# Side-chain choices in a minibinder against a MaoC-like protein

The target, a MaoC-like domain-containing protein: MRLAELSPIGERVTLDTLHFSAEDIIRFARDFDPQPFHLDAEAARNSVFGGLCASGWHTGAGWMKSFLSHWAKEVKRLKLQGLEPPKLGPSPGFRELKWKKPVFAGDDVTYFVTLLDARPLESRPGIWLNITFNEGVNQSGETVLTFQSGVLEFD

The starting minibinder, 77 residues long: GEREEIYRKAAAHARKIARKLASGEIDADPPPFLLPPEDMDELLSLYDQLQDLRRRTGSDSIDDILRFLLAFFFGKS

Here is the predicted structure of the unmutated complex.
């Protein structure tokens, strides 16, 4: 089946909620974004953020982790119903990435995806391009992350 | 190893696409994400290499998935 048949255009889908522990924030930052305010609680307290916070890239990776967790469940559910799941491929990119608010140690972020568009690629038969709007919202209902992405899909 | 090499190539690809979007070489609006033919070929080739590797190794750890997505999506390896 097509992704657009499973998730109608404009329908906001809840993916998962991730907890951002201090340990996870520091571990990610050591590998990918080693700034003092992502590594050390004392330095972070003295920064403009006022507390240990996650790298923006960590919050973005959280969206993808939440999507894959959700997708694994959907694939299993569809196969148990005798349906062939959409064959999702790689992303050709993202745009309009915005880290709207810091994610602090101890925060929870709930992630969402909304399919905005789905079209066949005329130059490449059997490939579809999907466009998604992606969000993260913290435990206080504040949007912390938004971006748009493309996702290829195969017949 | 082979997995790390695929990650490095995917990250380099993602950074190249980001530069092309910023310079206007790729039209971000609309339809967005229509890559030039050679960049689309590279994306599909890297994806095929990754799928081949996963079939041979059976890898499905969440850490491996996060590393792939950081490389493919954000250009971080």

The site spans a target helix bearing Trp57, Met64 and Leu68, a loop from Leu88 to Leu97, and strands bearing Ile127, Ile131 and Phe154. The binder sets its loop residue Phe33 against the target's loop and strands. Its second helix lies along target Pro90, Arg124 and Phe154, and its third faces the target's helices.

All structures here are computed, and each mutation's effect is inferred from a prediction rather than measured. The baseline is the best design so far, initially the starting sequence.

## Trial 1

With tyrosine in place of Phe33 and serine in place of Leu44, the predicted effect is negative. Phe33 originally nestles among target residues including Pro92, Arg95 and Ile131, while Leu44 covers target Ile127 and Phe154. The variant cannot be placed reliably, so its contacts are unknown, and neither mutation can be blamed alone.

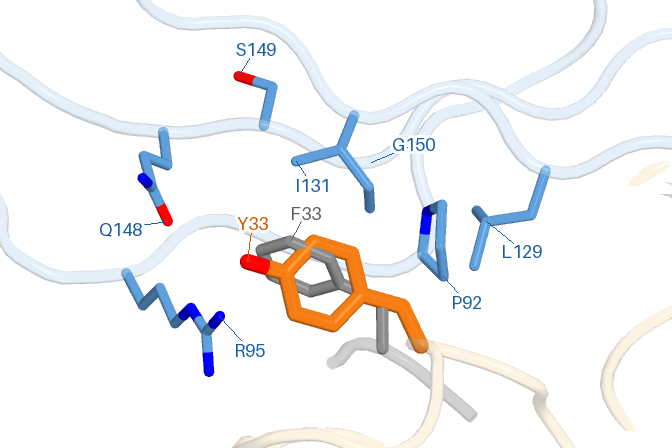
Tyrosine in place of Phe33, with the old side chain gray, the new one orange, and target residues, including Pro92, Arg95 and Ile131, blue. These views use one predicted model apiece and draw its polar contacts as dashes; the text goes by what most predictions agree on, which may be fewer bonds.

## Trial 2

Valine in place of Leu44 comes out behind in the prediction. The model gives no dependable arrangement of the complex. Valine is shorter than leucine and less suited to a helix, so it may struggle to reach target Ile127 and Phe154.

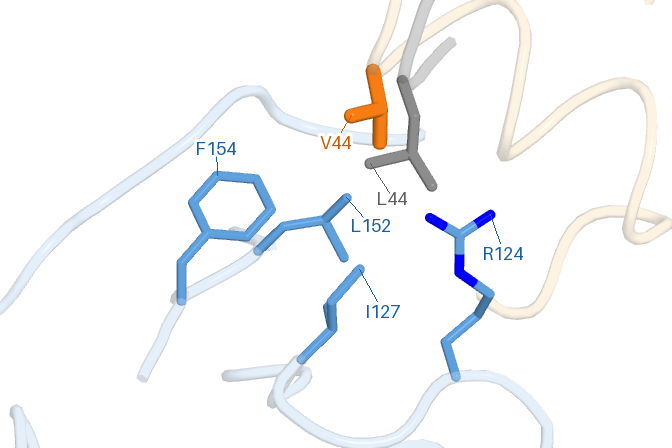
Valine in place of Leu44, beside target Ile127 and Phe154.

## Trial 3

Tryptophan in place of Tyr47 has a large positive predicted effect and enters the baseline. Tyrosine's hydrogen bond to the backbone of target Leu88 disappears, but tryptophan still rests against target Gly89, Pro90 and Phe154. Its broader ring probably covers this largely nonpolar patch better. Distant contacts shift too, with binder Leu66 gaining target Met64 and Leu68.

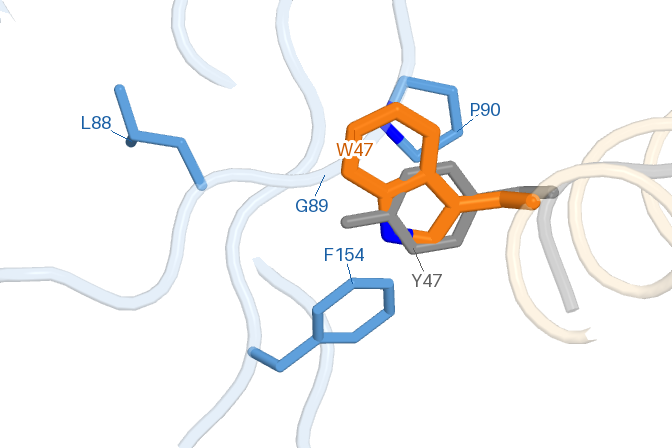
Tryptophan in place of Tyr47, beside target Leu88, Gly89, Pro90 and Phe154.

## Trial 4

Tryptophan in place of both Asp41 and Lys76 puts the design far behind in the prediction. In the baseline, Asp41 forms a salt bridge with target Arg124, and Lys76 hydrogen-bonds to the backbone of target Asp31. Bulky rings may fit poorly at one or both polar sites, but the variant's placement is too uncertain to tell.

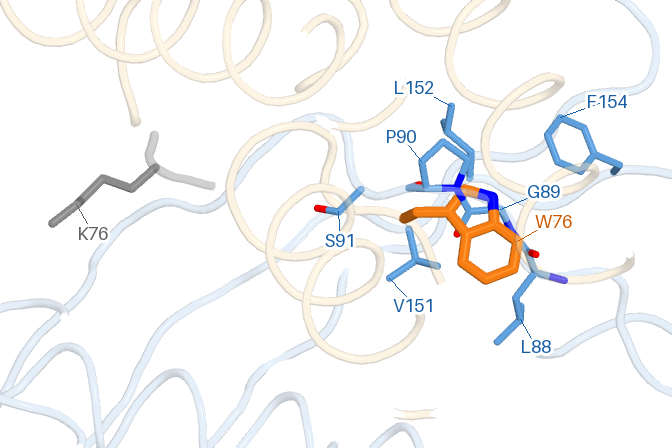
Tryptophan in place of Lys76, overlaid on the baseline pose, with target Leu88, Pro90 and Phe154.

## Trial 5

With glutamate in place of Leu69 and threonine in place of Phe74, the predicted effect is positive, and both are kept. Leu69 leans on target Leu68, whereas glutamate only grazes target Met64, Pro90 and Ser91. Threonine retains target Phe32 and Trp57 but loses Phe28. Binder Lys76 gains a hydrogen bond to the backbone of target Phe32, which may help, though the reduced packing offers no clear explanation.

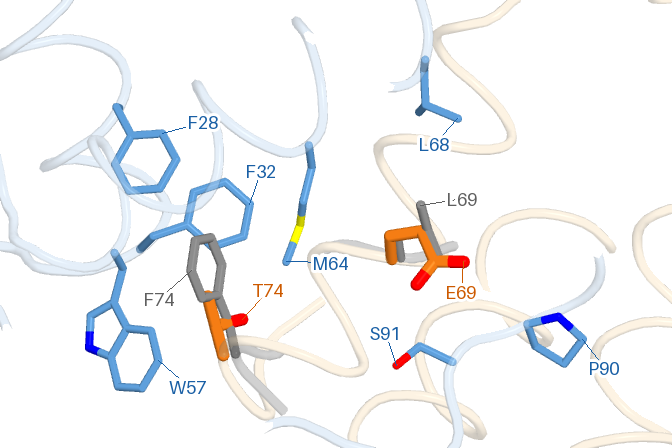
Threonine in place of Phe74 and glutamate in place of Leu69, with target Phe32, Trp57, Met64 and Ser91.

## Trial 6

Tyrosine in place of Leu66 leaves the prediction about level, and the baseline stands. Both side chains contact target Met64 and Lys65, with tyrosine trading target Leu68 for Ala61. The exchange appears even, although binder Glu69 also gains a hydrogen bond to the backbone of target Ser91.

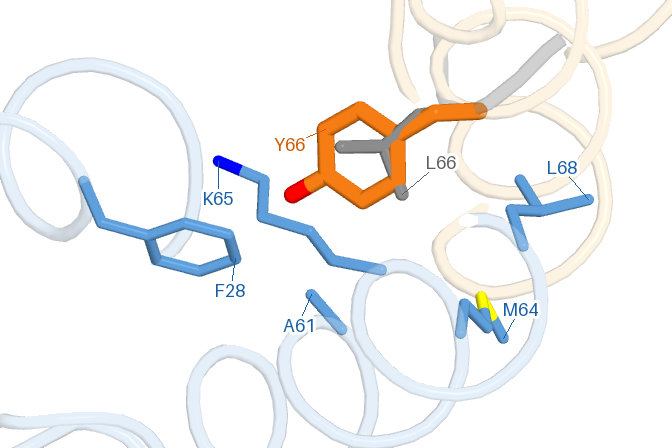
Tyrosine in place of Leu66, beside target Ala61, Met64, Lys65 and Leu68.

## Trial 7

The predicted effect of tyrosine in place of Leu44 is negative. The ring keeps leucine's target partners, Arg124, Ile127 and Phe154, and adds Leu152, but binder Pro37 and Met40 lose their hold on target Arg124. Since valine also falls behind, this position seems to suit leucine's particular size and shape.

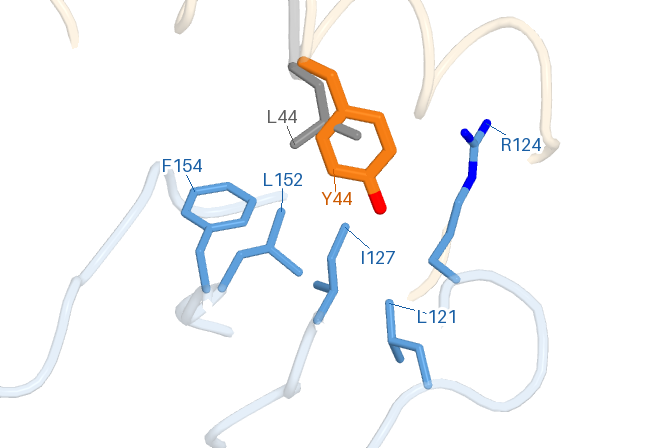
Tyrosine in place of Leu44, among target Arg124, Ile127, Leu152 and Phe154.

## Trial 8

Valine in place of Pro30, glutamate in place of Ile65 and tyrosine in place of Phe73 together come out behind in the prediction. Position 30 loses a marginal contact, and position 65 still meets target Leu68. Tyr73 hydrogen-bonds to target Ser91 and Ser149 but gives up Trp57, Gly60 and Leu97. The new bonds may not repay the lost packing, and a charge beside target Leu68 could also cost something.

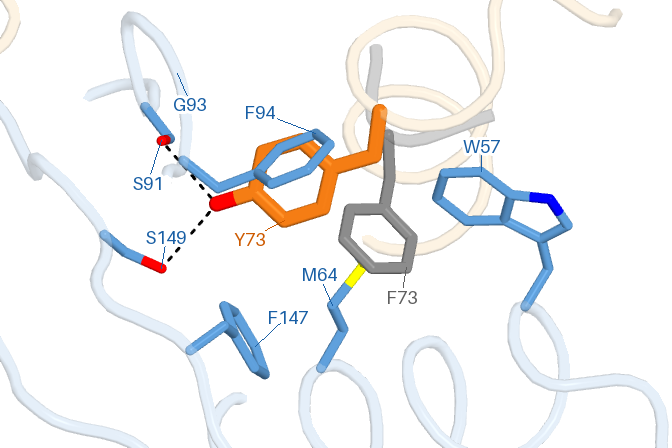
Tyrosine in place of Phe73, with target Met64, Ser91, Phe94 and Ser149.

## Trial 9

Methionine in place of Pro31, with leucine in place of both Phe33 and Phe73, has a negative predicted effect. Met31 sits more loosely than proline on target Arg119 and Ile131. Leu33 retains only target Gly93 and Ile131, while Leu73 loses target Gly60 and Leu97. The leucines plausibly underfill their pockets, though their separate effects are unknown.

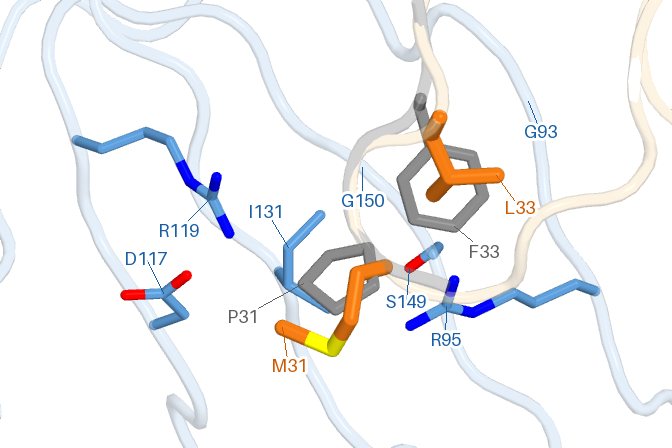
Leucine in place of Phe33 and methionine in place of Pro31, near target Gly93, Arg119 and Ile131.

## Trial 10

With glutamine in place of Leu43, isoleucine in place of Leu66 and methionine in place of Glu69, the predicted effect is strongly negative. Gln43 exchanges packing on target Pro92 for a hydrogen bond to the backbone of target Ser91. Ile66 loses target Met64 and Leu68, although Met69 picks up the former. Binder Leu44 also leaves target Arg124 and Ile127, suggesting that the combination disturbs the wider fit.

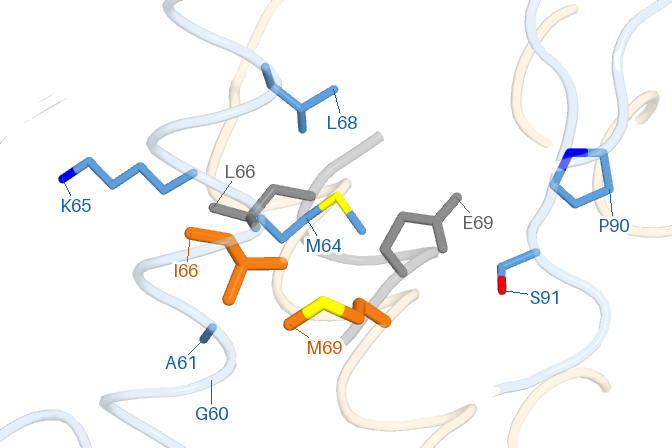
Isoleucine in place of Leu66 and methionine in place of Glu69, near target Met64, Lys65 and Leu68.

## Trial 11

Aspartate in place of Phe73 falls behind in the prediction. Phenylalanine fills a pocket lined by target Trp57, Gly60, Met64, Phe94 and Leu97, of which aspartate reaches only Met64 and Phe94. The short carboxylate probably leaves empty space while paying to shed water in nonpolar surroundings.

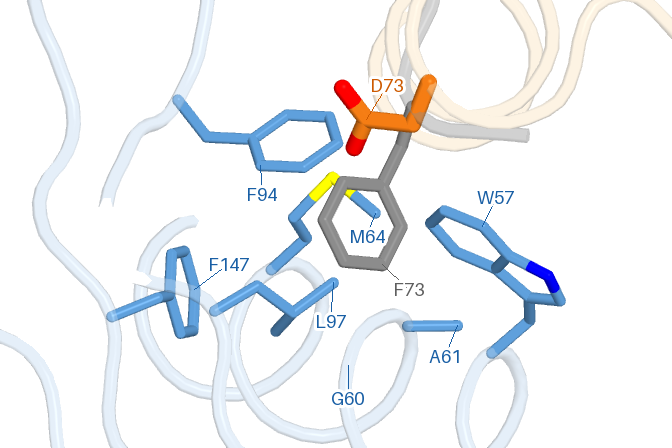
Aspartate in place of Phe73, among target Trp57, Met64, Phe94 and Leu97.

## Trial 12

For isoleucine in place of Phe33 and aspartate in place of Arg67, the predicted effect is negative. Ile33 keeps only target Arg95 and Ile131 from phenylalanine's broad footprint, and position 67 loses a glancing contact with target Phe32. Lost ring packing is a likely cause, but the charge reversal may contribute.

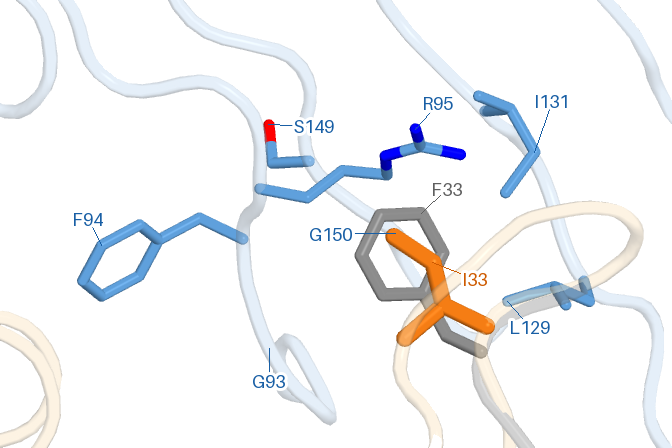
Isoleucine in place of Phe33, with target Arg95, Leu129 and Ile131.

## Trial 13

Aspartate in place of Leu34, tyrosine in place of Leu66 and leucine in place of Phe72 come out ahead in the prediction, and all join the baseline. Asp34 settles against target Leu121, which leucine only brushed, while position 72 remains peripheral. Tyr66 again meets target Ala61, Met64 and Lys65. Binder Glu69 gains its bond to target Ser91, and binder Pro31 gains packing against target Arg95. Tyr66 alone was neutral, so the benefit presumably involves one or both of its companions.

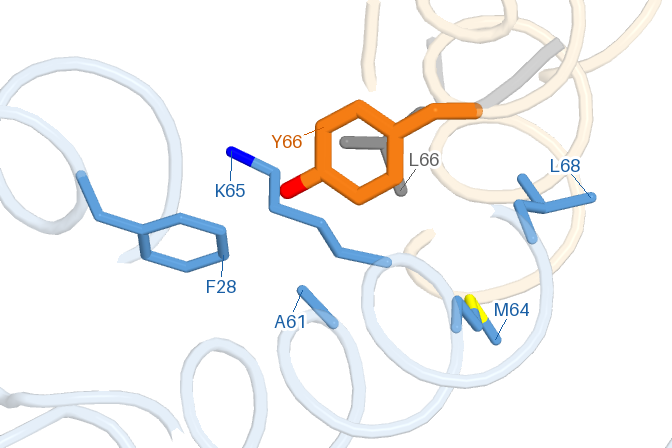
Tyrosine in place of Leu66, with target Ala61, Met64 and Lys65.

## Trial 14

Arginine in place of Glu69 makes little predicted difference and is not kept. The hydrogen bond to the target backbone moves from Ser91 to Gly89, and arginine also lies against target Leu68. Either charge seems acceptable here, perhaps because each finds a backbone partner.

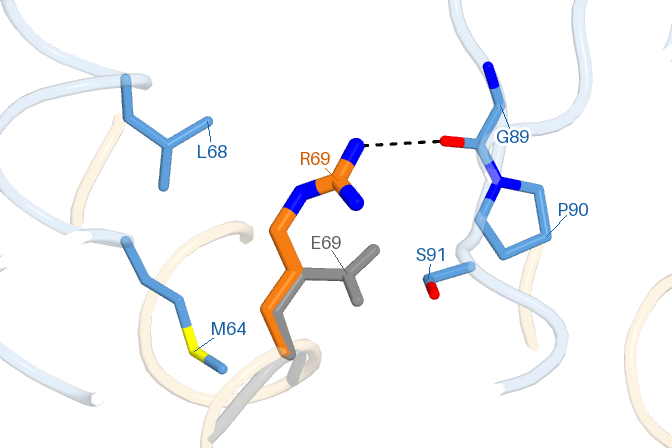
Arginine in place of Glu69, near target Leu68, Gly89 and Ser91.

## Trial 15

With isoleucine in place of Asp41, the prediction is essentially unchanged, so aspartate stays. The salt bridge with target Arg124 gives way to a faint contact. The ion pair evidently adds little, as is common where water competes for the charges.

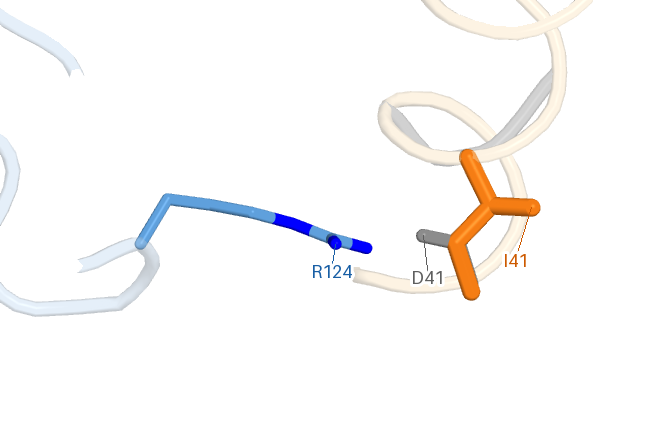
Isoleucine in place of Asp41, beside target Arg124.

## Trial 16

Leucine in place of Asp34, lysine in place of Leu35 and leucine in place of Phe73 have a negative predicted effect. Position 34 still touches target Leu121, and Lys35 keeps target Pro92 while adding a hydrogen bond to its backbone. Leu73 loses target Met64, Leu97 and Phe147, and binder Pro31 loses a backbone hydrogen bond to target Arg95. An underfilled pocket is again plausible, though not isolated as the cause.

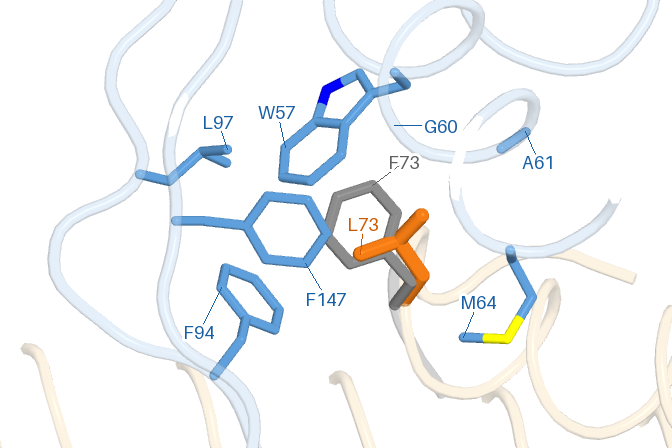
Leucine in place of Phe73, among target Trp57, Met64, Phe94 and Phe147.

## Trial 17

Tyrosine in place of Ile62 comes out about even in the prediction and is not adopted. It keeps target Leu68 and exchanges target Ser69 for Trp71 and Ala72. There appears to be room for a ring here, but no clear reward.

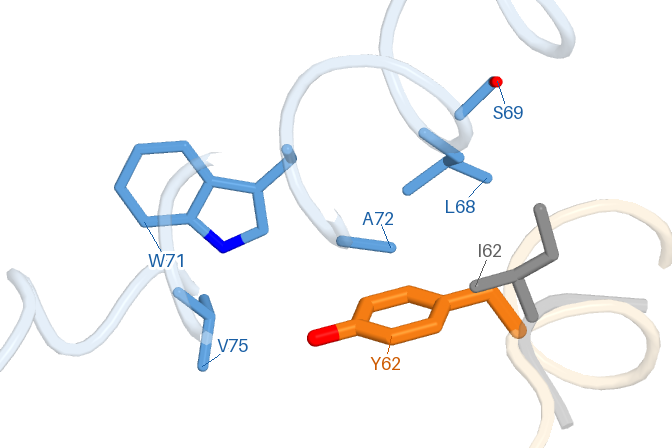
Tyrosine in place of Ile62, beside target Leu68, Trp71 and Ala72.

## Trial 18

Alanine in place of Pro30 and methionine in place of Phe73 have a roughly neutral predicted effect, leaving the baseline as it is. Position 30 loses a faint contact with target Arg95. Met73 retains target Trp57, Gly60 and Phe147 but loses Met64, Phe94 and Leu97. Contacts alone do not explain this tolerance, though methionine's flexible, nonpolar chain may adapt to the pocket.

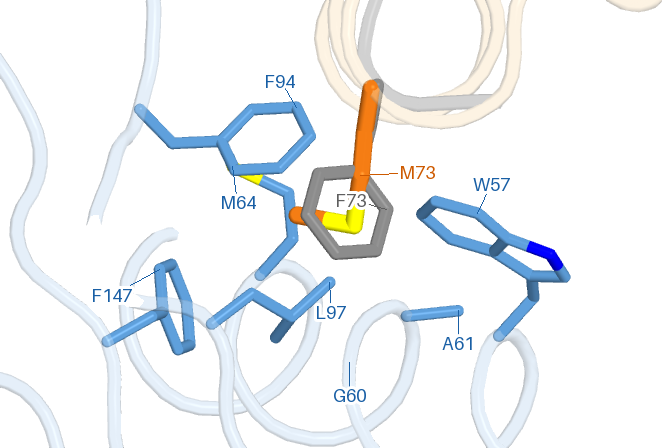
Methionine in place of Phe73, among target Trp57, Gly60 and Phe147.

## The resulting design and the target's preferences

The best design overall: GEREEIYRKAAAHARKIARKLASGEIDADPPPFDLPPEDMDELLSLWDQLQDLRRRTGSDSIDDIYRFELALFTGKS

It carries Trp47 from trial 3, Glu69 and Thr74 from trial 5, and Asp34, Tyr66 and Leu72 from trial 13. In the prediction it comes out far ahead of the start.

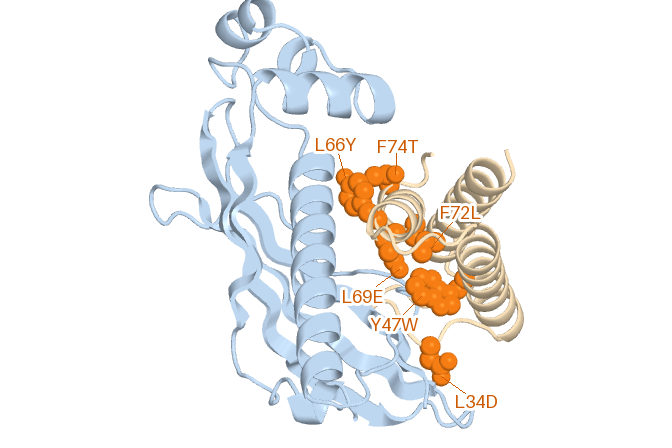
The whole final complex, with the target pale blue, the binder pale orange and side chains that differ from the start as orange spheres.

The predictions favor well-fitted nonpolar side chains at binder positions 33, 44, 47 and 73. Tryptophan at 47, over target Gly89, Pro90 and Phe154, gives the clearest single gain. Leucine suits position 44, against target Ile127 and Phe154. Phenylalanine at 33 spans the target's loop and strands, although its replacements are tested only alongside other mutations. Position 73 favors phenylalanine in the pocket around target Trp57 and Phe94, with methionine apparently tolerated. Binder positions 41, 62, 66 and 69 allow more variety.

The predictions argue against shrinking or enlarging Leu44 and against aspartate at 73. Less directly, they disfavor branched aliphatic residues at 33, leucine or tyrosine at 73, and giving up nonpolar packing merely to gain a hydrogen bond.